User: My target is a helix-turn-helix domain-containing protein from Bordetella pertussis, and I have a 67-residue minibinder. What site does it cover?

Target: MSQADRLRALMRWRGISSQNQLARISGVPQSTIHRILARGDAYAPTRATLERLARALHTTVPWLSDGMLGTSAALCHELGIKHRFTRPYR

Starting design: MLERLKREVEKIFSKRPGLSKKEIKETADKLVEKFIRQGIIPPEMEEYAKRLAEIYFLYLKEEYENQ

Expert: The site is largely helical and hydrophobic. A binder loop covers target Ala9, Leu10 and Trp13, while binder helix 3 runs past target Trp63, Leu75 and Leu79 to a loop bearing Ile81, Arg84 and Phe85. All structures and outcomes here are computed predictions, with nothing measured in a lab.

User: I need a binder at least as good as the start. Does Met1Tyr/Glu47Lys clear that bar?

Expert: No, its predicted binding falls short. At the binder's N-terminus, Tyr1 touches target Trp13 where Met1 touches His58. In helix 3, Lys47 keeps target Leu69 but loses Trp63, and binder Glu62 also leaves target Arg84. Either mutation could be responsible.

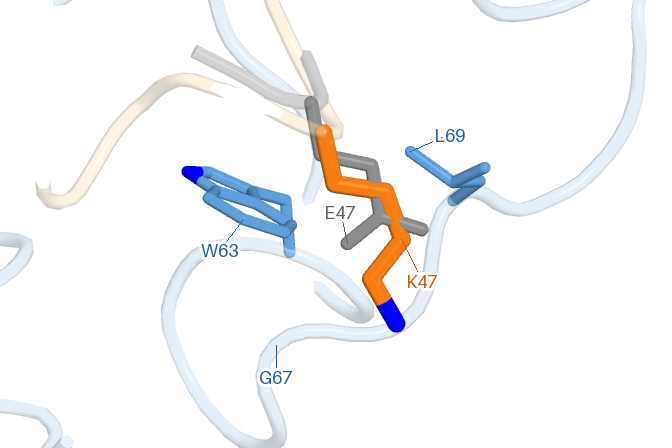
Glu47Lys near target Trp63 and Leu69, with the old side chain gray, the new one orange and target residues blue. Only one of the repeated predictions is pictured each time, with dashes for its possible hydrogen bonds; only those that persist from model to model count as bonds in the text.

User: Is the effect of Lys6Gln/Leu52Val on affinity positive, negative or null?

Expert: Strongly negative, by prediction. Lys6 in helix 1 hydrogen-bonds to the backbone of target Leu79, and Leu52 in helix 3 rests against target Leu75 and Leu79. The variant cannot be placed reliably, perhaps because both shorter side chains struggle to reach that patch.

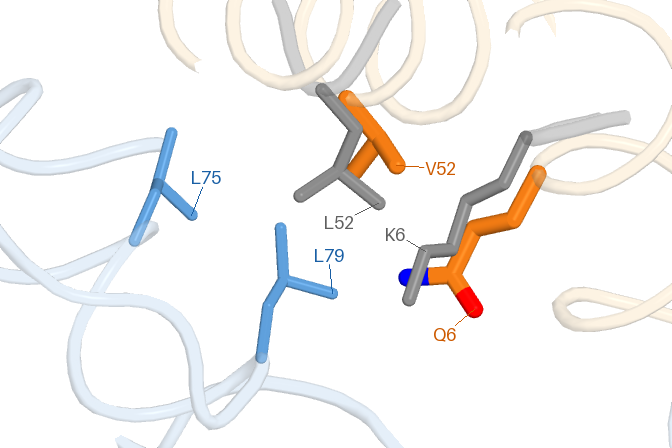
Leu52Val and Lys6Gln beside target Leu75 and Leu79.

User: Would Ile40Phe/Glu47Asp lose grip on the target?

Expert: No, its predicted grip is about the same, so the start remains the best design so far. Loop residue 40 only grazes target Trp13 either way. Asp47 keeps its negative charge and its contact with target Trp63, though it loses Leu69.

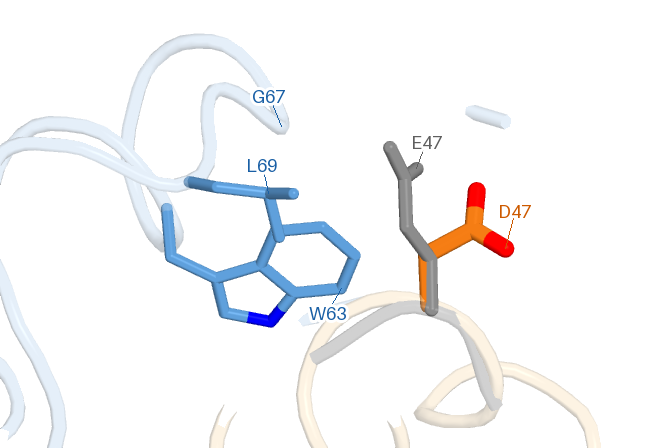
Glu47Asp beside target Trp63 and Leu69.

User: Is Glu54Arg/Glu62Ile a gain or a loss for binding?

Expert: A large predicted loss. Both sit in helix 3, where Glu54 has no lasting target contact and Glu62 lies against target Arg84. No dependable complex emerges. Removing two acids and adding a base may suit this arginine-bearing site poorly.

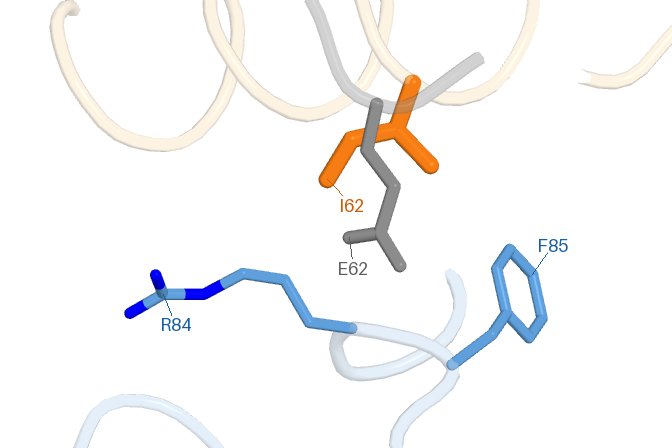
Glu62Ile beside target Arg84 and Phe85.

User: Claim: Met1Ala/Ile55Thr binds better than the best design so far. Agree or disagree?

Expert: Disagree; it is predicted to bind far worse. Binder Met1 touches target His58, and Ile55 in helix 3 nestles against target Ser72, Leu75 and Leu79. The new contacts are uncertain, but a small, polar threonine plausibly fits badly among those leucines.

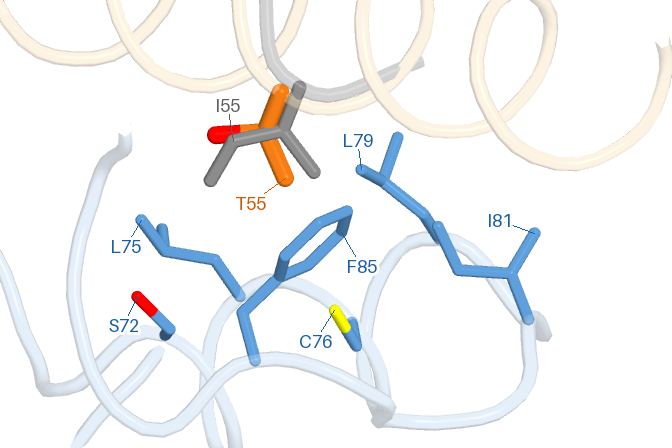
Ile55Thr among target Ser72, Leu75 and Leu79.

User: Does Val9Ile/Ile55Leu at least match the best design so far?

Expert: Yes, and it surpasses it in predicted binding, so both mutations carry forward. Residue 9, in helix 1, has no persistent target contact before or after. Leu55 keeps target Ser72 and Leu75 but drops Leu79, so the contacts don't explain the gain. Leucine's greater liking for helices or better internal packing by Ile9 might.

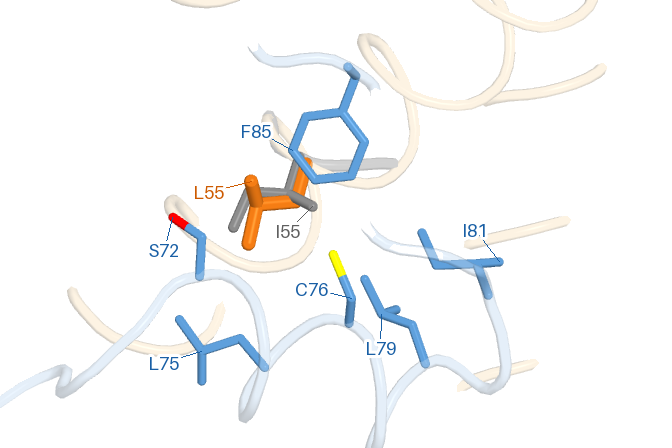
Ile55Leu among target Ser72, Leu75 and Leu79.

User: Is the effect of Met45Phe/Tyr59Val positive, negative or null?

Expert: Very negative for predicted affinity. The binder loop's Met45 fits among target Ala9, Leu10, Trp13 and Trp63, while Tyr59 in helix 3 covers target Ile81. The variant has no trustworthy placement. A rigid ring may crowd methionine's niche, or valine may be too short to replace tyrosine.

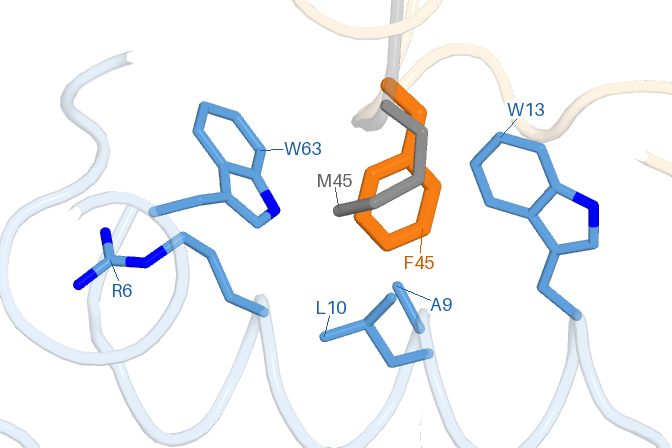
Met45Phe among target Ala9, Leu10, Trp13 and Trp63.

User: Would Ile41Glu/Tyr59Arg loosen the binder's hold?

Expert: Yes, its modelled hold loosens greatly. Loop residue Ile41 leans on target Trp13, as Tyr59 does on target Ile81. The new arrangement is unresolved, but both mutations bring charge to hydrophobic contacts, where shedding water is probably costly.

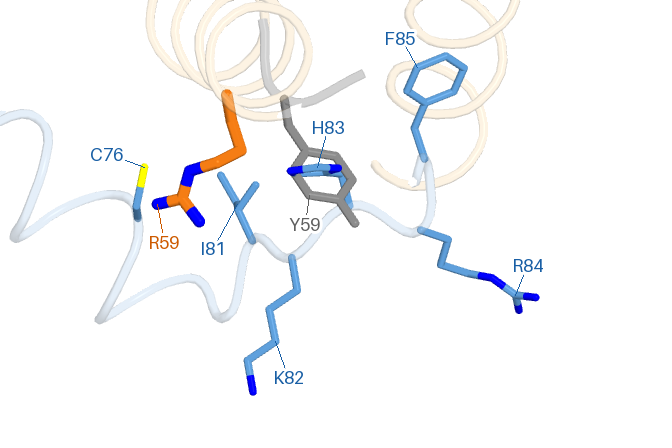
Tyr59Arg near target Ile81, Arg84 and Phe85.

User: Would you call Leu58Ala/Glu65Ser a gain or a loss?

Expert: A loss, going by the prediction. Neither helix 3 position steadily touches the target in the best design so far or in this variant, so the contacts offer no explanation.

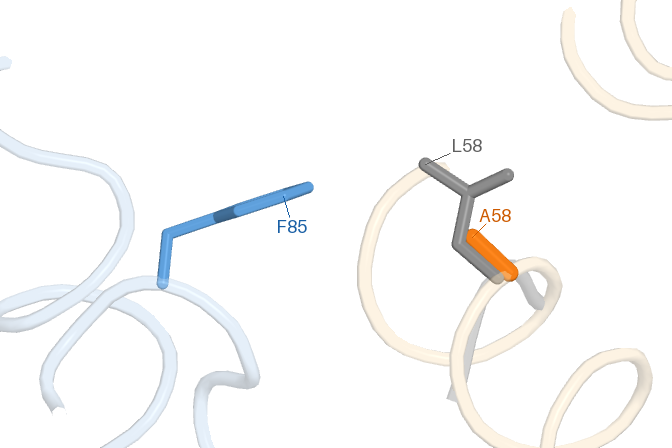
Leu58Ala near target Phe85.

User: Claim: Ala49Val/Leu55Val improves on the best design so far. Do you agree?

Expert: No, it is expected to bind far worse. In helix 3, Ala49 just brushes target Trp13, and Leu55 meets target Ser72 and Leu75. With no reliable complex, I can only infer that two valines, branched close to the backbone, might strain the helix or fit poorly.

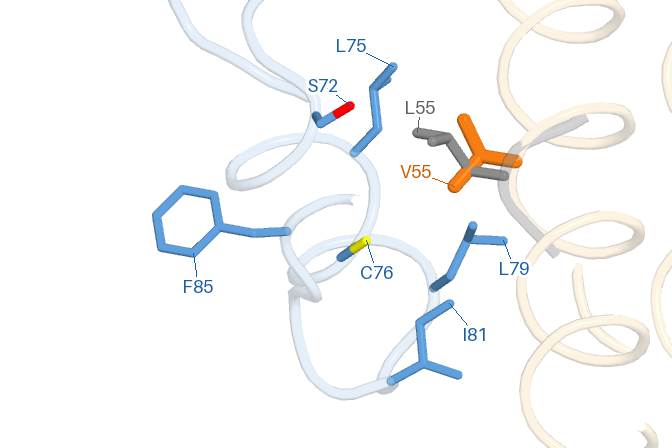
Leu55Val among target Ser72, Leu75 and Leu79.

User: Is Ile41Tyr/Tyr59Trp at least as good as the best design so far?

Expert: Yes, it roughly matches it in predicted binding, but is not carried forward. Tyr41 preserves the contact with target Trp13, and Trp59 that with target Ile81, suggesting both positions accept aromatic rings. Binder Glu47 loses target Trp63 without an evident net cost.

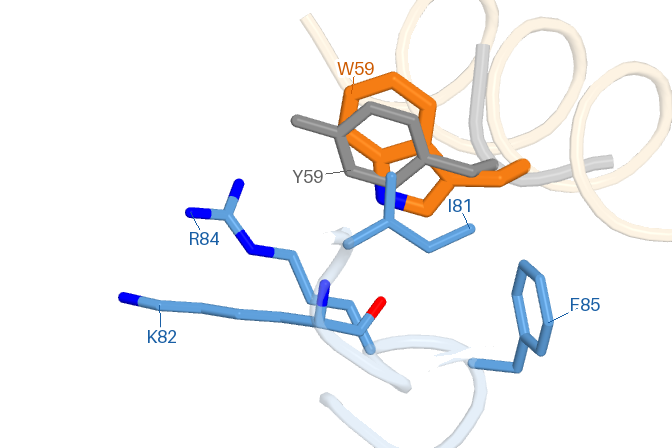
Tyr59Trp near target Ile81 and Phe85.

User: Does Lys6Met/Glu47Gln have a positive, negative or null effect on affinity?

Expert: A sharply negative one, as computed. Methionine cannot donate lysine's hydrogen bond to the backbone of target Leu79 and hardly reaches that residue. Gln47 loses target Trp63 and only skims Leu69, while binder Tyr56 parts from target Leu79. The missing hydrogen bond is a plausible cause, though not isolated.

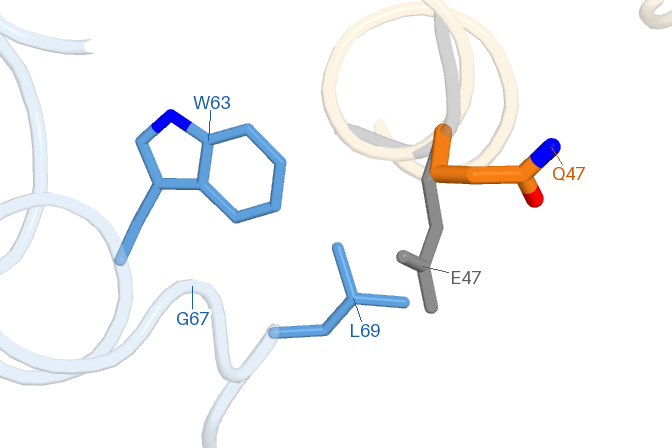
Glu47Gln near target Trp63 and Leu69.

User: If Leu55Ile/Tyr59Ile were made, would it lose grip?

Expert: Yes, its predicted grip is far looser. Leu55 meets target Ser72 and Leu75, and Tyr59 meets target Ile81, but their replacements cannot be located with confidence. Since the starting design accommodates Ile55, suspicion falls more on losing the ring at 59.

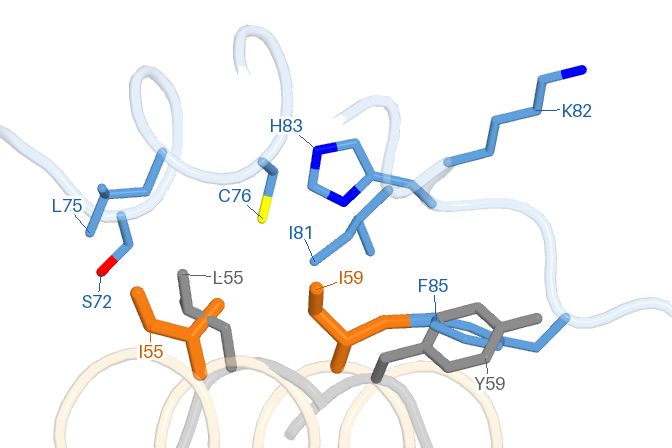
Leu55Ile and Tyr59Ile near target Ser72, Leu75 and Ile81.

User: Is Lys21Glu/Leu55Val a gain or a loss?

Expert: A heavy loss in predicted binding. In helix 2, Glu21 forms a salt bridge with target Arg87, where Lys21 has no stable partner. Val55 keeps target Leu75 and trades Ser72 for Leu79 and Phe85, while binder Glu47 loses target Trp63. Added contacts need not mean a better fit.

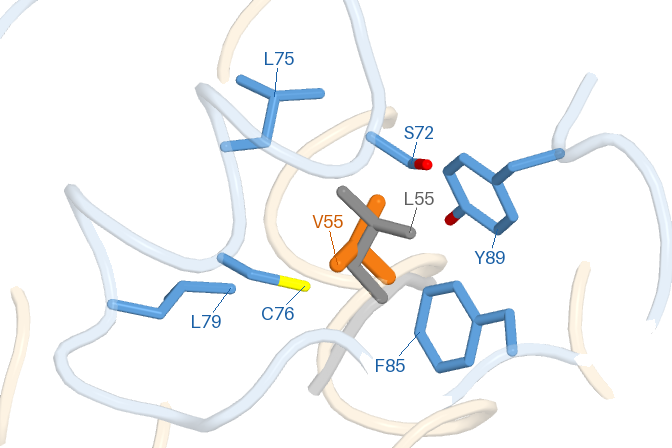
Leu55Val among target Ser72, Leu75, Leu79 and Phe85.

User: Claim: Tyr48His/Leu58Lys is a better binder than the best design so far. Agree or disagree?

Expert: Disagree; its computed binding is far worse. Tyr48 in helix 3 hydrogen-bonds to target Thr59 and touches target Trp13, Trp63, Leu69 and Leu75, whereas Leu58 has no consistent contact. The variant's position is unclear. Smaller, more polar histidine may underfill that pocket, though Lys58 could also contribute.

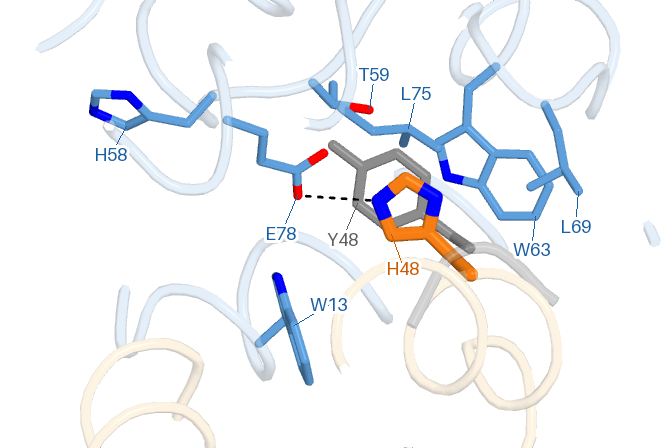
Tyr48His among target Trp13, Thr59, Trp63 and Leu75.

User: Does Lys21Ile/Leu55Val clear the bar set by the best design so far?

Expert: No, it is predicted to fall far short. Like lysine, Ile21 finds no steady target partner. Val55 keeps target Leu75 and swaps Ser72 for Leu79, and binder Glu47 again loses target Trp63. Valine at 55 fares badly with three different companion mutations, making it the likely cause.

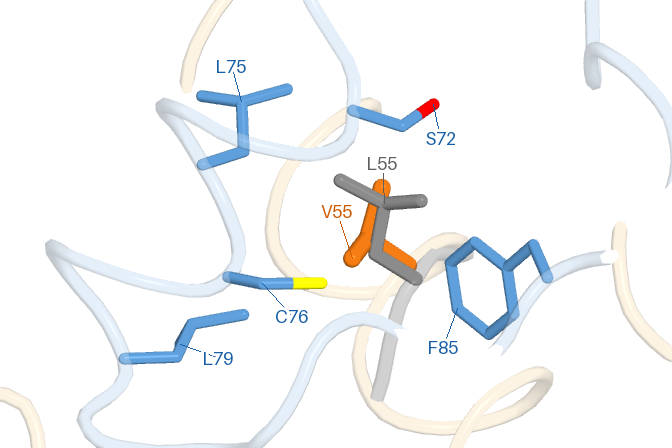
Leu55Val beside target Ser72, Leu75 and Leu79.

User: Is the effect of Leu2Tyr/Glu62Gln on affinity positive, negative or null?

Expert: Positive in the prediction, and both mutations are kept. In the N-terminal loop, Leu2 touches only target Trp13. Tyr2 also reaches target Arg14, His58, Glu78 and Leu79, hydrogen-bonding to Arg14 and the His58 backbone. Where Glu62 simply lies against target Arg84, Gln62 touches Arg84 and Phe85 and hydrogen-bonds to the backbone of both.

Binder Met1 gains target His58, while binder Tyr48 loses target Trp13 and binder Tyr56 loses target Leu79. Tyrosine's hydroxyl and glutamine's amide can each donate and accept hydrogen bonds, which may secure both ends of the site, but neither mutation can be credited alone.

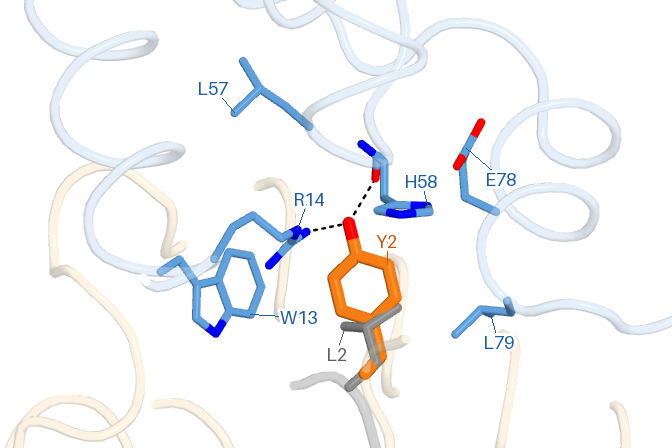
Leu2Tyr among target Trp13, Arg14, His58, Glu78 and Leu79.

User: Which design is best overall?

Expert: The one carrying Leu2Tyr/Val9Ile/Ile55Leu/Glu62Gln. It is predicted to bind far better than the start, with a confidently modelled interface.

Final design: MYERLKREIEKIFSKRPGLSKKEIKETADKLVEKFIRQGIIPPEMEEYAKRLAELYFLYLKQEYENQ

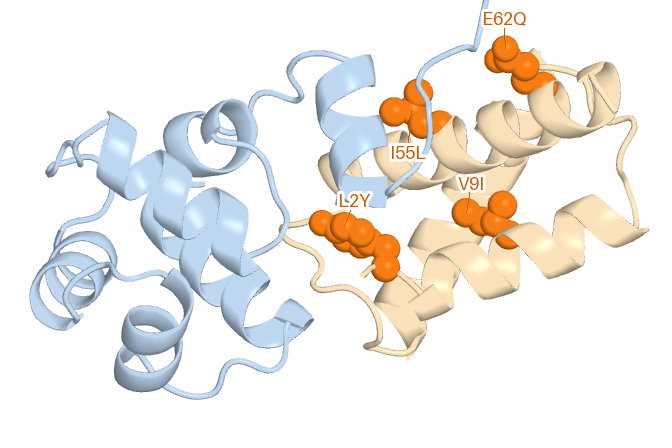
The final complex, with the target pale blue, the binder pale orange and side chains that differ from the start as orange spheres.

User: What does this target want from a binder?

Expert: The predictions favor a hydrophobic center with hydrogen bonds at its edges, though paired mutations make each preference an inference. In the center, binder Met45 and Tyr48 sit around target Trp63, and binder Leu52 and Leu55 cover target Leu75. Position 41 takes isoleucine or tyrosine against target Trp13, and position 59 appears to need a large aromatic against target Ile81.

At the edges, they favor Tyr2, Lys6 and Gln62, which all hydrogen-bond to the target's backbone, along with an acidic residue at 47. They argue against valine or threonine at 55, smaller side chains at 48, 52 and 59, phenylalanine at 45, charge at 41 or 59, and giving up Lys6.